Target: HTH arsR-type domain-containing protein, from Gemmatimonadota: MPNTHLVRAIEPAALARAADIIKLLGHAERLKIVEVLENNAATVTEIQDALDLPQAIVSQHLAKMRGCDIVAARRDGNHVYYRIVEPKVHHILNCIRHCDT
Starting minibinder, the first reference: SKVAKKFAKLAKKNPLAAEVLLEYYRVVFPDGEAADEEALGLIDQFGSMSEEELEEFLKNFRKDFLQ

Every structure and every binding outcome below was computed by a prediction model; nothing was measured in the lab.

### Design 1: Y24W and F61Q

Tyr24, on the binder's second helix, hydrogen bonded through its side chain to the backbone of the target's Ala56 and packed against that residue. Phe61, on helix 4, packed on the target's Gln60. Our model suggested that Y24W with F61Q hindered recognition of the target, so the reference stayed as it was. Neither new side chain could be placed reliably. Trp lacks Tyr's hydroxyl and Gln lacks Phe's ring, so either loss may have contributed.

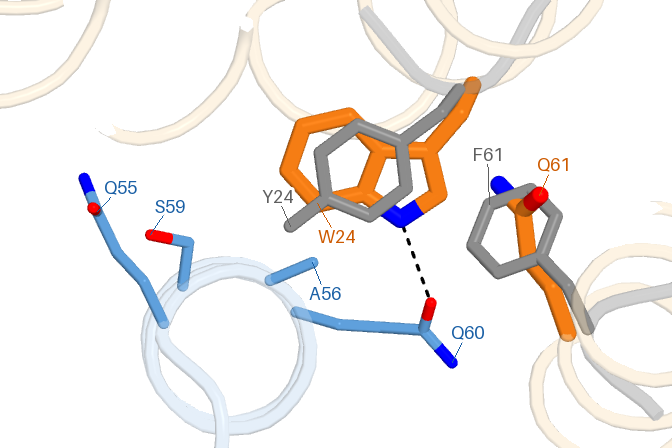
Close-up of Y24W and F61Q near the target's Gln55, Ala56, Ser59 and Gln60, with old side chains gray, new ones orange and target residues blue. Each close-up shows one of several predicted models, with close polar atoms joined by dashes; the text goes by what most predictions agree on, which may be fewer bonds.

### Design 2: E38L and F65N

Glu38, on helix 3, packed on the target's Val44, hydrogen bonded to Ser59 and used its own backbone to bond Gln55. Phe65, near the end of helix 4, packed on the target's Gln60 and Lys64, with a backbone hydrogen bond to Lys64. Binding with E38L and F65N was predicted to worsen sharply, and the reference was kept. The model gave no trustworthy contacts for either residue. Leu cannot replace Glu's side-chain hydrogen bond, and Asn offers less nonpolar surface than Phe, but the pair doesn't show which mattered more.

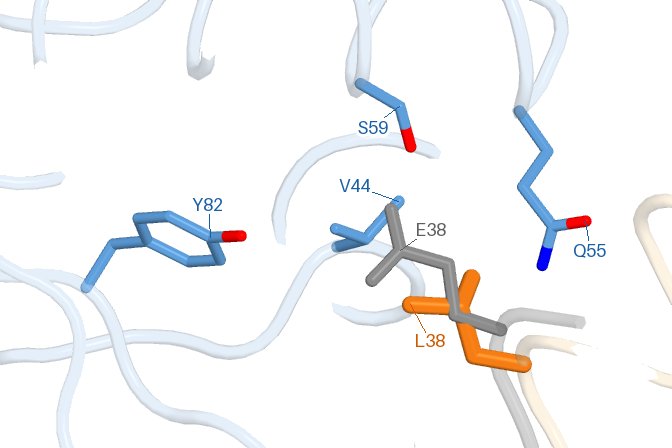
Close-up of E38L with the target's Val44, Gln55, Ser59 and Tyr82.

### Design 3: V28S and L42M

Val28, on helix 2, packed on the target's Ser59 and Gln60, while Leu42, on helix 3, packed on Gln55 and Ala56. Note on V28S with L42M: predicted binding went down by a large margin, and neither substitution was carried forward. The new contacts could not be resolved. Ser is smaller and more polar than Val, which probably weakened the packing there; Met is still nonpolar, so its share of the loss is unclear.

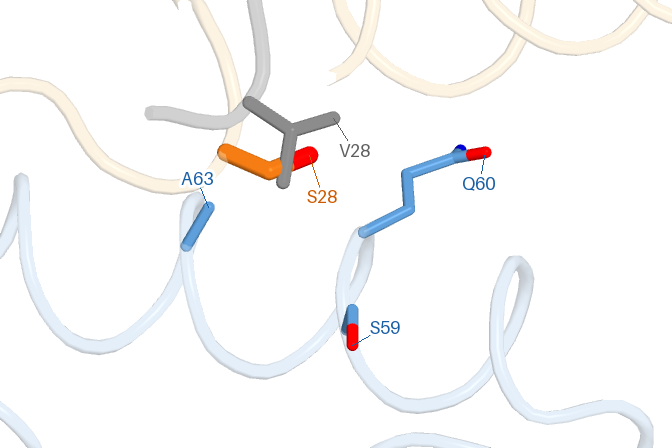
Close-up of V28S with the target's Ser59, Gln60 and Ala63.

### Design 4: Y24H

This substitution returned to Tyr24 alone, with its side-chain hydrogen bond to the backbone of the target's Ala56 and its packing on the same residue. Our model suggested that Y24H hindered recognition of the target, and Tyr24 stayed in the reference. No dependable position emerged for His24. His has a smaller ring and no hydroxyl, so it was probably a poor stand-in for Tyr.

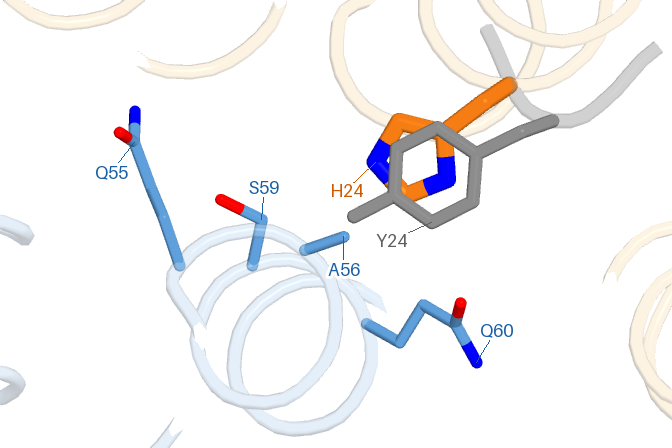
Close-up of Y24H with the target's Gln55, Ala56, Ser59 and Gln60.

### Design 5: E38Y

Here Glu38 was changed by itself, putting at stake its packing on the target's Val44 and its side-chain hydrogen bond to Ser59. Binding with E38Y was predicted to worsen sharply, so Glu38 remained. The model was unsure where Tyr38 would sit. Tyr is bulkier and carries no negative charge, and this spot probably tolerated that poorly.

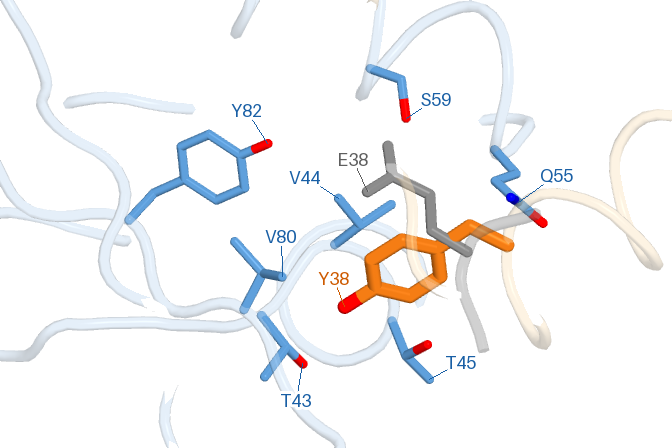
Close-up of E38Y with the target's Thr43, Val44, Thr45, Gln55, Ser59, Val80 and Tyr82.

### Design 6: Q45E

Gln45, on helix 3, packed on the target's Ala56 and hydrogen bonded through its side chain to the backbone of Gln55 and Ala56. Note on Q45E: predicted binding went up, and Glu45 was carried forward in a new reference. Glu45 kept both backbone hydrogen bonds and now packed on the target's Pro54 and Gln55. A charged carboxylate can hydrogen bond more strongly than a neutral amide, which may explain the gain.

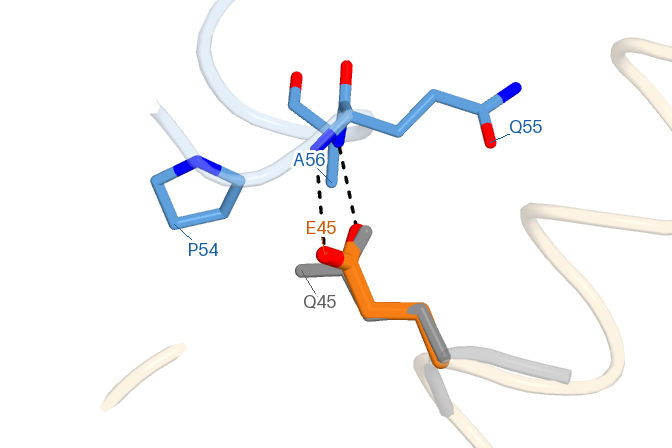
Close-up of Q45E with the target's Pro54, Gln55 and Ala56.

### Design 7: F65M

Phe65 still packed on the target's Gln60 and Lys64 when it was replaced by another nonpolar residue. Our model suggested that F65M enhanced recognition of the target, and Met65 joined Glu45 in the reference. Met65 packed on the same two residues. Next to it, the binder's Asp64 gained a salt bridge with the target's Arg30 and a hydrogen bond to Gln60. With the packing preserved, those new polar contacts are the likelier source of the improvement.

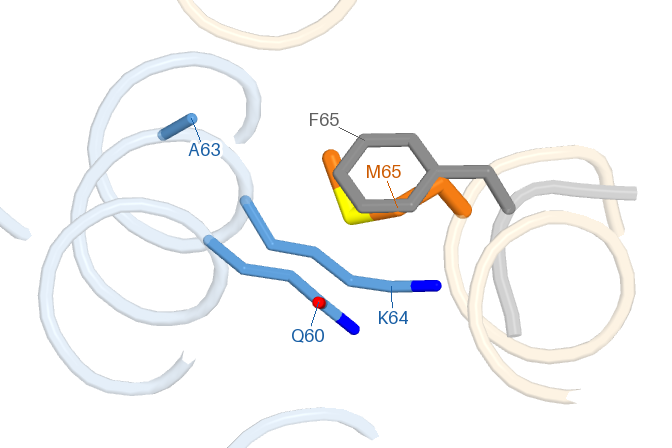
Close-up of F65M with the target's Gln60, Ala63 and Lys64.

### Design 8: F46A and F61W

Phe46, on helix 3, packed on the target's Ala56, and Phe61 packed on Gln60. Binding with F46A and F61W was predicted to worsen sharply, and the reference was unchanged. Ala46 made no lasting contact and Trp61 only grazed Gln60. Val28 also lost its packing on the target's Ala63, although Tyr24 gained a hydrogen bond to the backbone of Gln60. Ala's small side chain probably left a gap where Phe46 had been, but the two substitutions can't be separated.

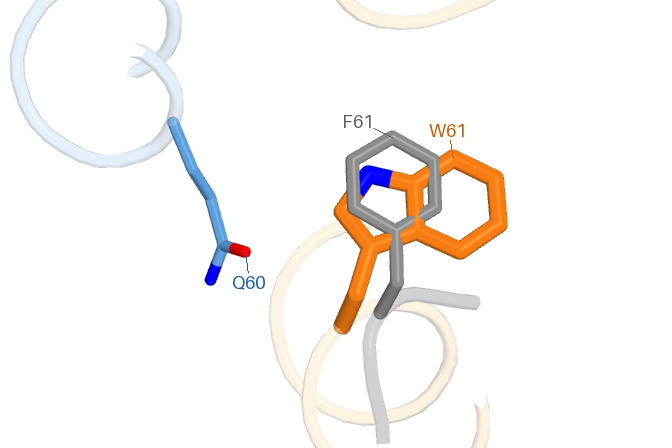
Close-up of F61W with the target's Gln60.

### Design 9: E45S

Glu45 now packed on the target's Pro54 and Ala56 and kept its side-chain hydrogen bonds to the backbone of Gln55 and Ala56. Note on E45S: predicted binding went down by a large margin, so Glu45 stayed. Ser45 held no stable contact with the target. Its side chain is much shorter and uncharged, and it probably could not reach what Glu had reached.

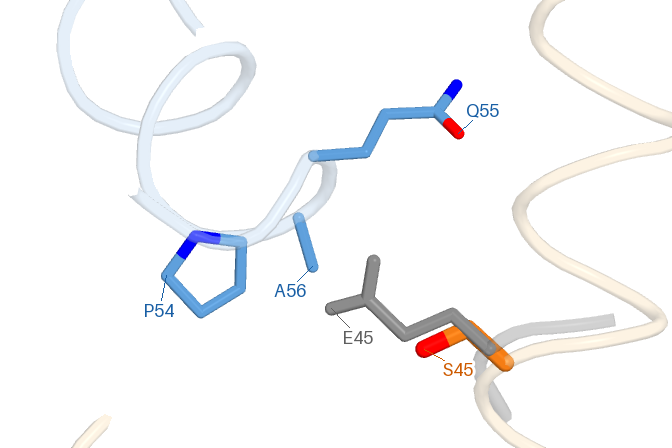
Close-up of E45S with the target's Pro54, Gln55 and Ala56.

### Design 10: F29Q and E45W

Phe29, in a loop, made only slight contact with the target's Ser59. Glu45 had the same packing and backbone hydrogen bonds as before. Our model suggested that F29Q with E45W strongly hindered recognition of the target, and both were dropped. Neither replacement had a pose worth reading in detail. Trp is large and has no carboxylate, a plausible problem at position 45, though F29Q may have contributed too.

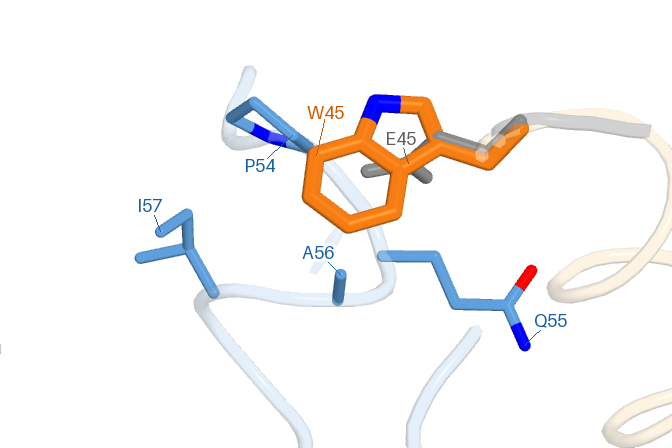
Close-up of E45W, laid onto the earlier design's pose, with the target's Pro54, Gln55, Ala56 and Ile57.

### Design 11: E38H and F61S

Glu38 still packed on the target's Val44 and hydrogen bonded to Ser59, and Phe61 packed on Gln60. Binding with E38H and F61S was predicted to worsen sharply, and the reference held its place. The contacts of both new residues remained uncertain. His lacks Glu's carboxylate and Ser lacks Phe's nonpolar bulk, so either change could have been costly.

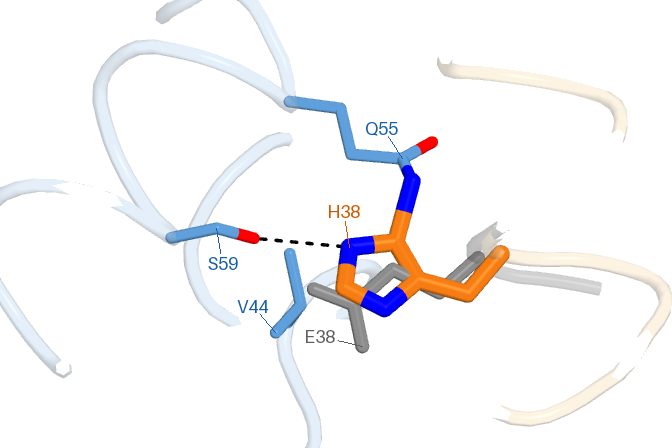
Close-up of E38H with the target's Val44, Gln55 and Ser59.

### Design 12: E38A and E45A

This design truncated both helix 3 acids, Glu38 beside the target's Val44 and Ser59, and Glu45 beside Pro54, Gln55 and Ala56. Note on E38A with E45A: predicted binding went down by a large margin, and both Glu residues were retained. The model offered no reliable view of either Ala. Ala cannot make side-chain hydrogen bonds, which probably hurt, but the design doesn't divide the loss between the two sites.

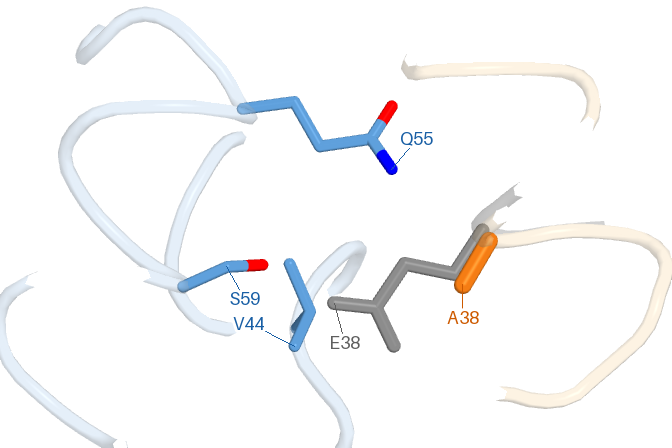
Close-up of E38A, laid onto the earlier design's pose, with the target's Val44, Gln55 and Ser59.

### Design 13: L42F and D64E

Leu42 packed on the target's Gln55 and Ala56. Asp64, on helix 4, formed salt bridges with Arg30 and Lys64, plus a hydrogen bond to Gln60. Our model suggested that L42F with D64E enhanced recognition of the target, and both entered the reference. Phe42 extended its packing to Ser59. Glu64 kept both salt bridges and packed on Lys64, but lost the Gln60 bond, and Glu38 lost its hydrogen bond to Ser59. Phe's larger nonpolar surface may have helped, though the two substitutions were not tested apart.

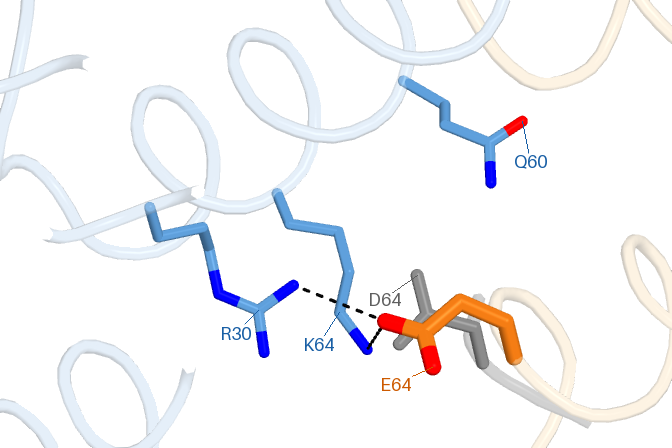
Close-up of D64E with the target's Arg30, Gln60 and Lys64.

### Design 14: E45F and F57Q

Glu45 packed on the target's Pro54 and Gln55 and hydrogen bonded to the backbone of Gln55 and Ala56, while Phe57, on helix 4, packed on Ala56. Binding with E45F and F57Q was predicted to worsen sharply, and neither was kept. Both replacements lacked a credible placement. Phe45 could not make Glu's hydrogen bonds, and Gln57 put a polar group where a nonpolar ring had packed; either may have done the damage.

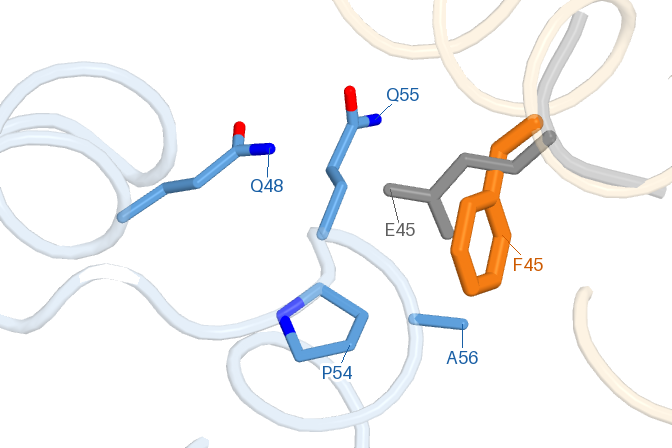
Close-up of E45F, laid onto the earlier design's pose, with the target's Gln48, Pro54, Gln55 and Ala56.

### Design 15: A11K and A34V

Ala11, on helix 1, had no lasting contact with the target, and Ala34, in a loop, only brushed Arg75. Note on A11K with A34V: predicted binding stayed about where it was, and the reference was not updated. Lys11 still made no stable contact and Val34 still only brushed Arg75, while the neighboring Glu33 lost its backbone hydrogen bond to Arg75. With so little changed at the interface, a flat result was unsurprising.

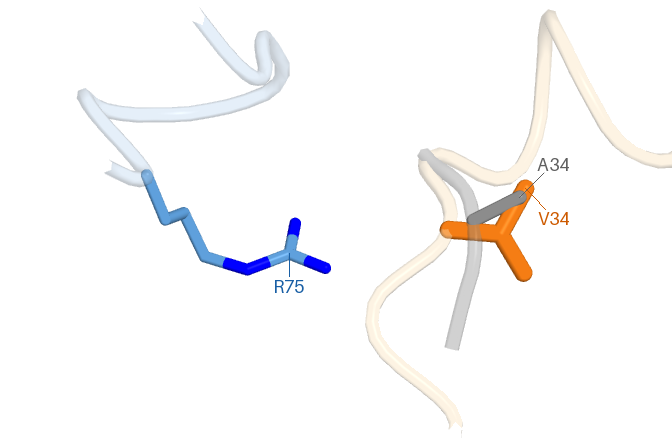
Close-up of A34V with the target's Arg75.

### Design 16: A34V and A39L

A34V returned, this time with a substitution at Ala39, a helix 3 residue with no steady target contact. Our model suggested that A34V with A39L enhanced recognition of the target, and both were carried forward. Val34's backbone now hydrogen bonded to Arg75, replacing the bond from Glu33, and Tyr24 gained a hydrogen bond to the backbone of Gln60. Leu39 itself still made no steady contact, so the contacts don't explain what it contributed.

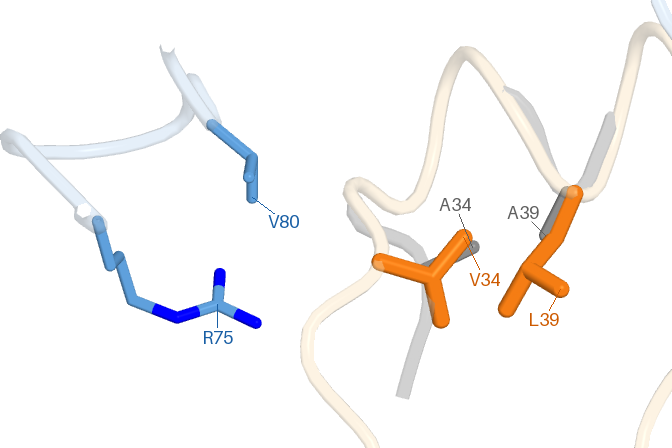
Close-up of A34V and A39L with the target's Arg75 and Val80.

### The best design

Design 16 was the overall best, predicted to bind far better than the start. It carried A34V, A39L, L42F, Q45E, D64E and F65M: SKVAKKFAKLAKKNPLAAEVLLEYYRVVFPDGEVADEELLGFIDEFGSMSEEELEEFLKNFRKEMLQ

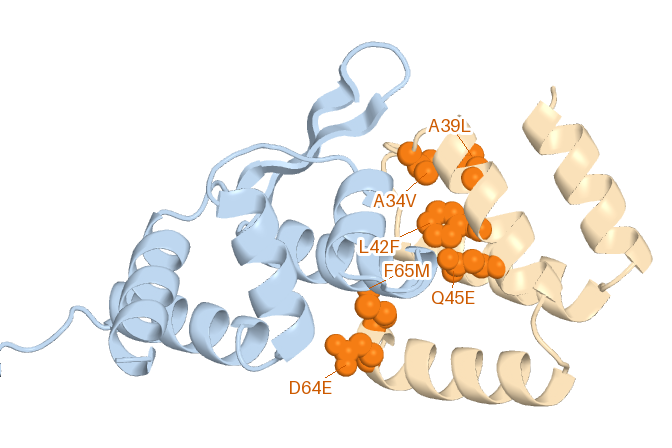
The whole final complex, with the target pale blue, the binder pale orange and the side chains that differ from the start shown as orange spheres.

### What this target wants from a binder

The predictions favored a mostly nonpolar surface with well-placed acids. Position 45 gave the clearest lesson: Glu beat Gln, and Ser alone was far worse. Ala, Trp and Phe also failed there, though always alongside another change. Glu was favored at 38 too, where Tyr alone was far worse; its bond to Ser59 was later lost without a predicted penalty, so that bond isn't the whole story.

Tyr suited position 24, since His alone was worse. Met was favored over Phe at 65. Phe at 42 and Glu at 64, facing the target's Arg30 and Lys64, arrived together and share the credit. Keeping Val28, Phe46, Phe57 and Phe61 looks sensible, but their replacements were only tested in pairs. Val34 came with a gain only beside Leu39, so its own value is open.

The things to avoid are short or uncharged side chains at 45, loss of the acid at 38 and, more tentatively, polar or shrunken residues where the helices pack around the target's Ala56 and Gln60.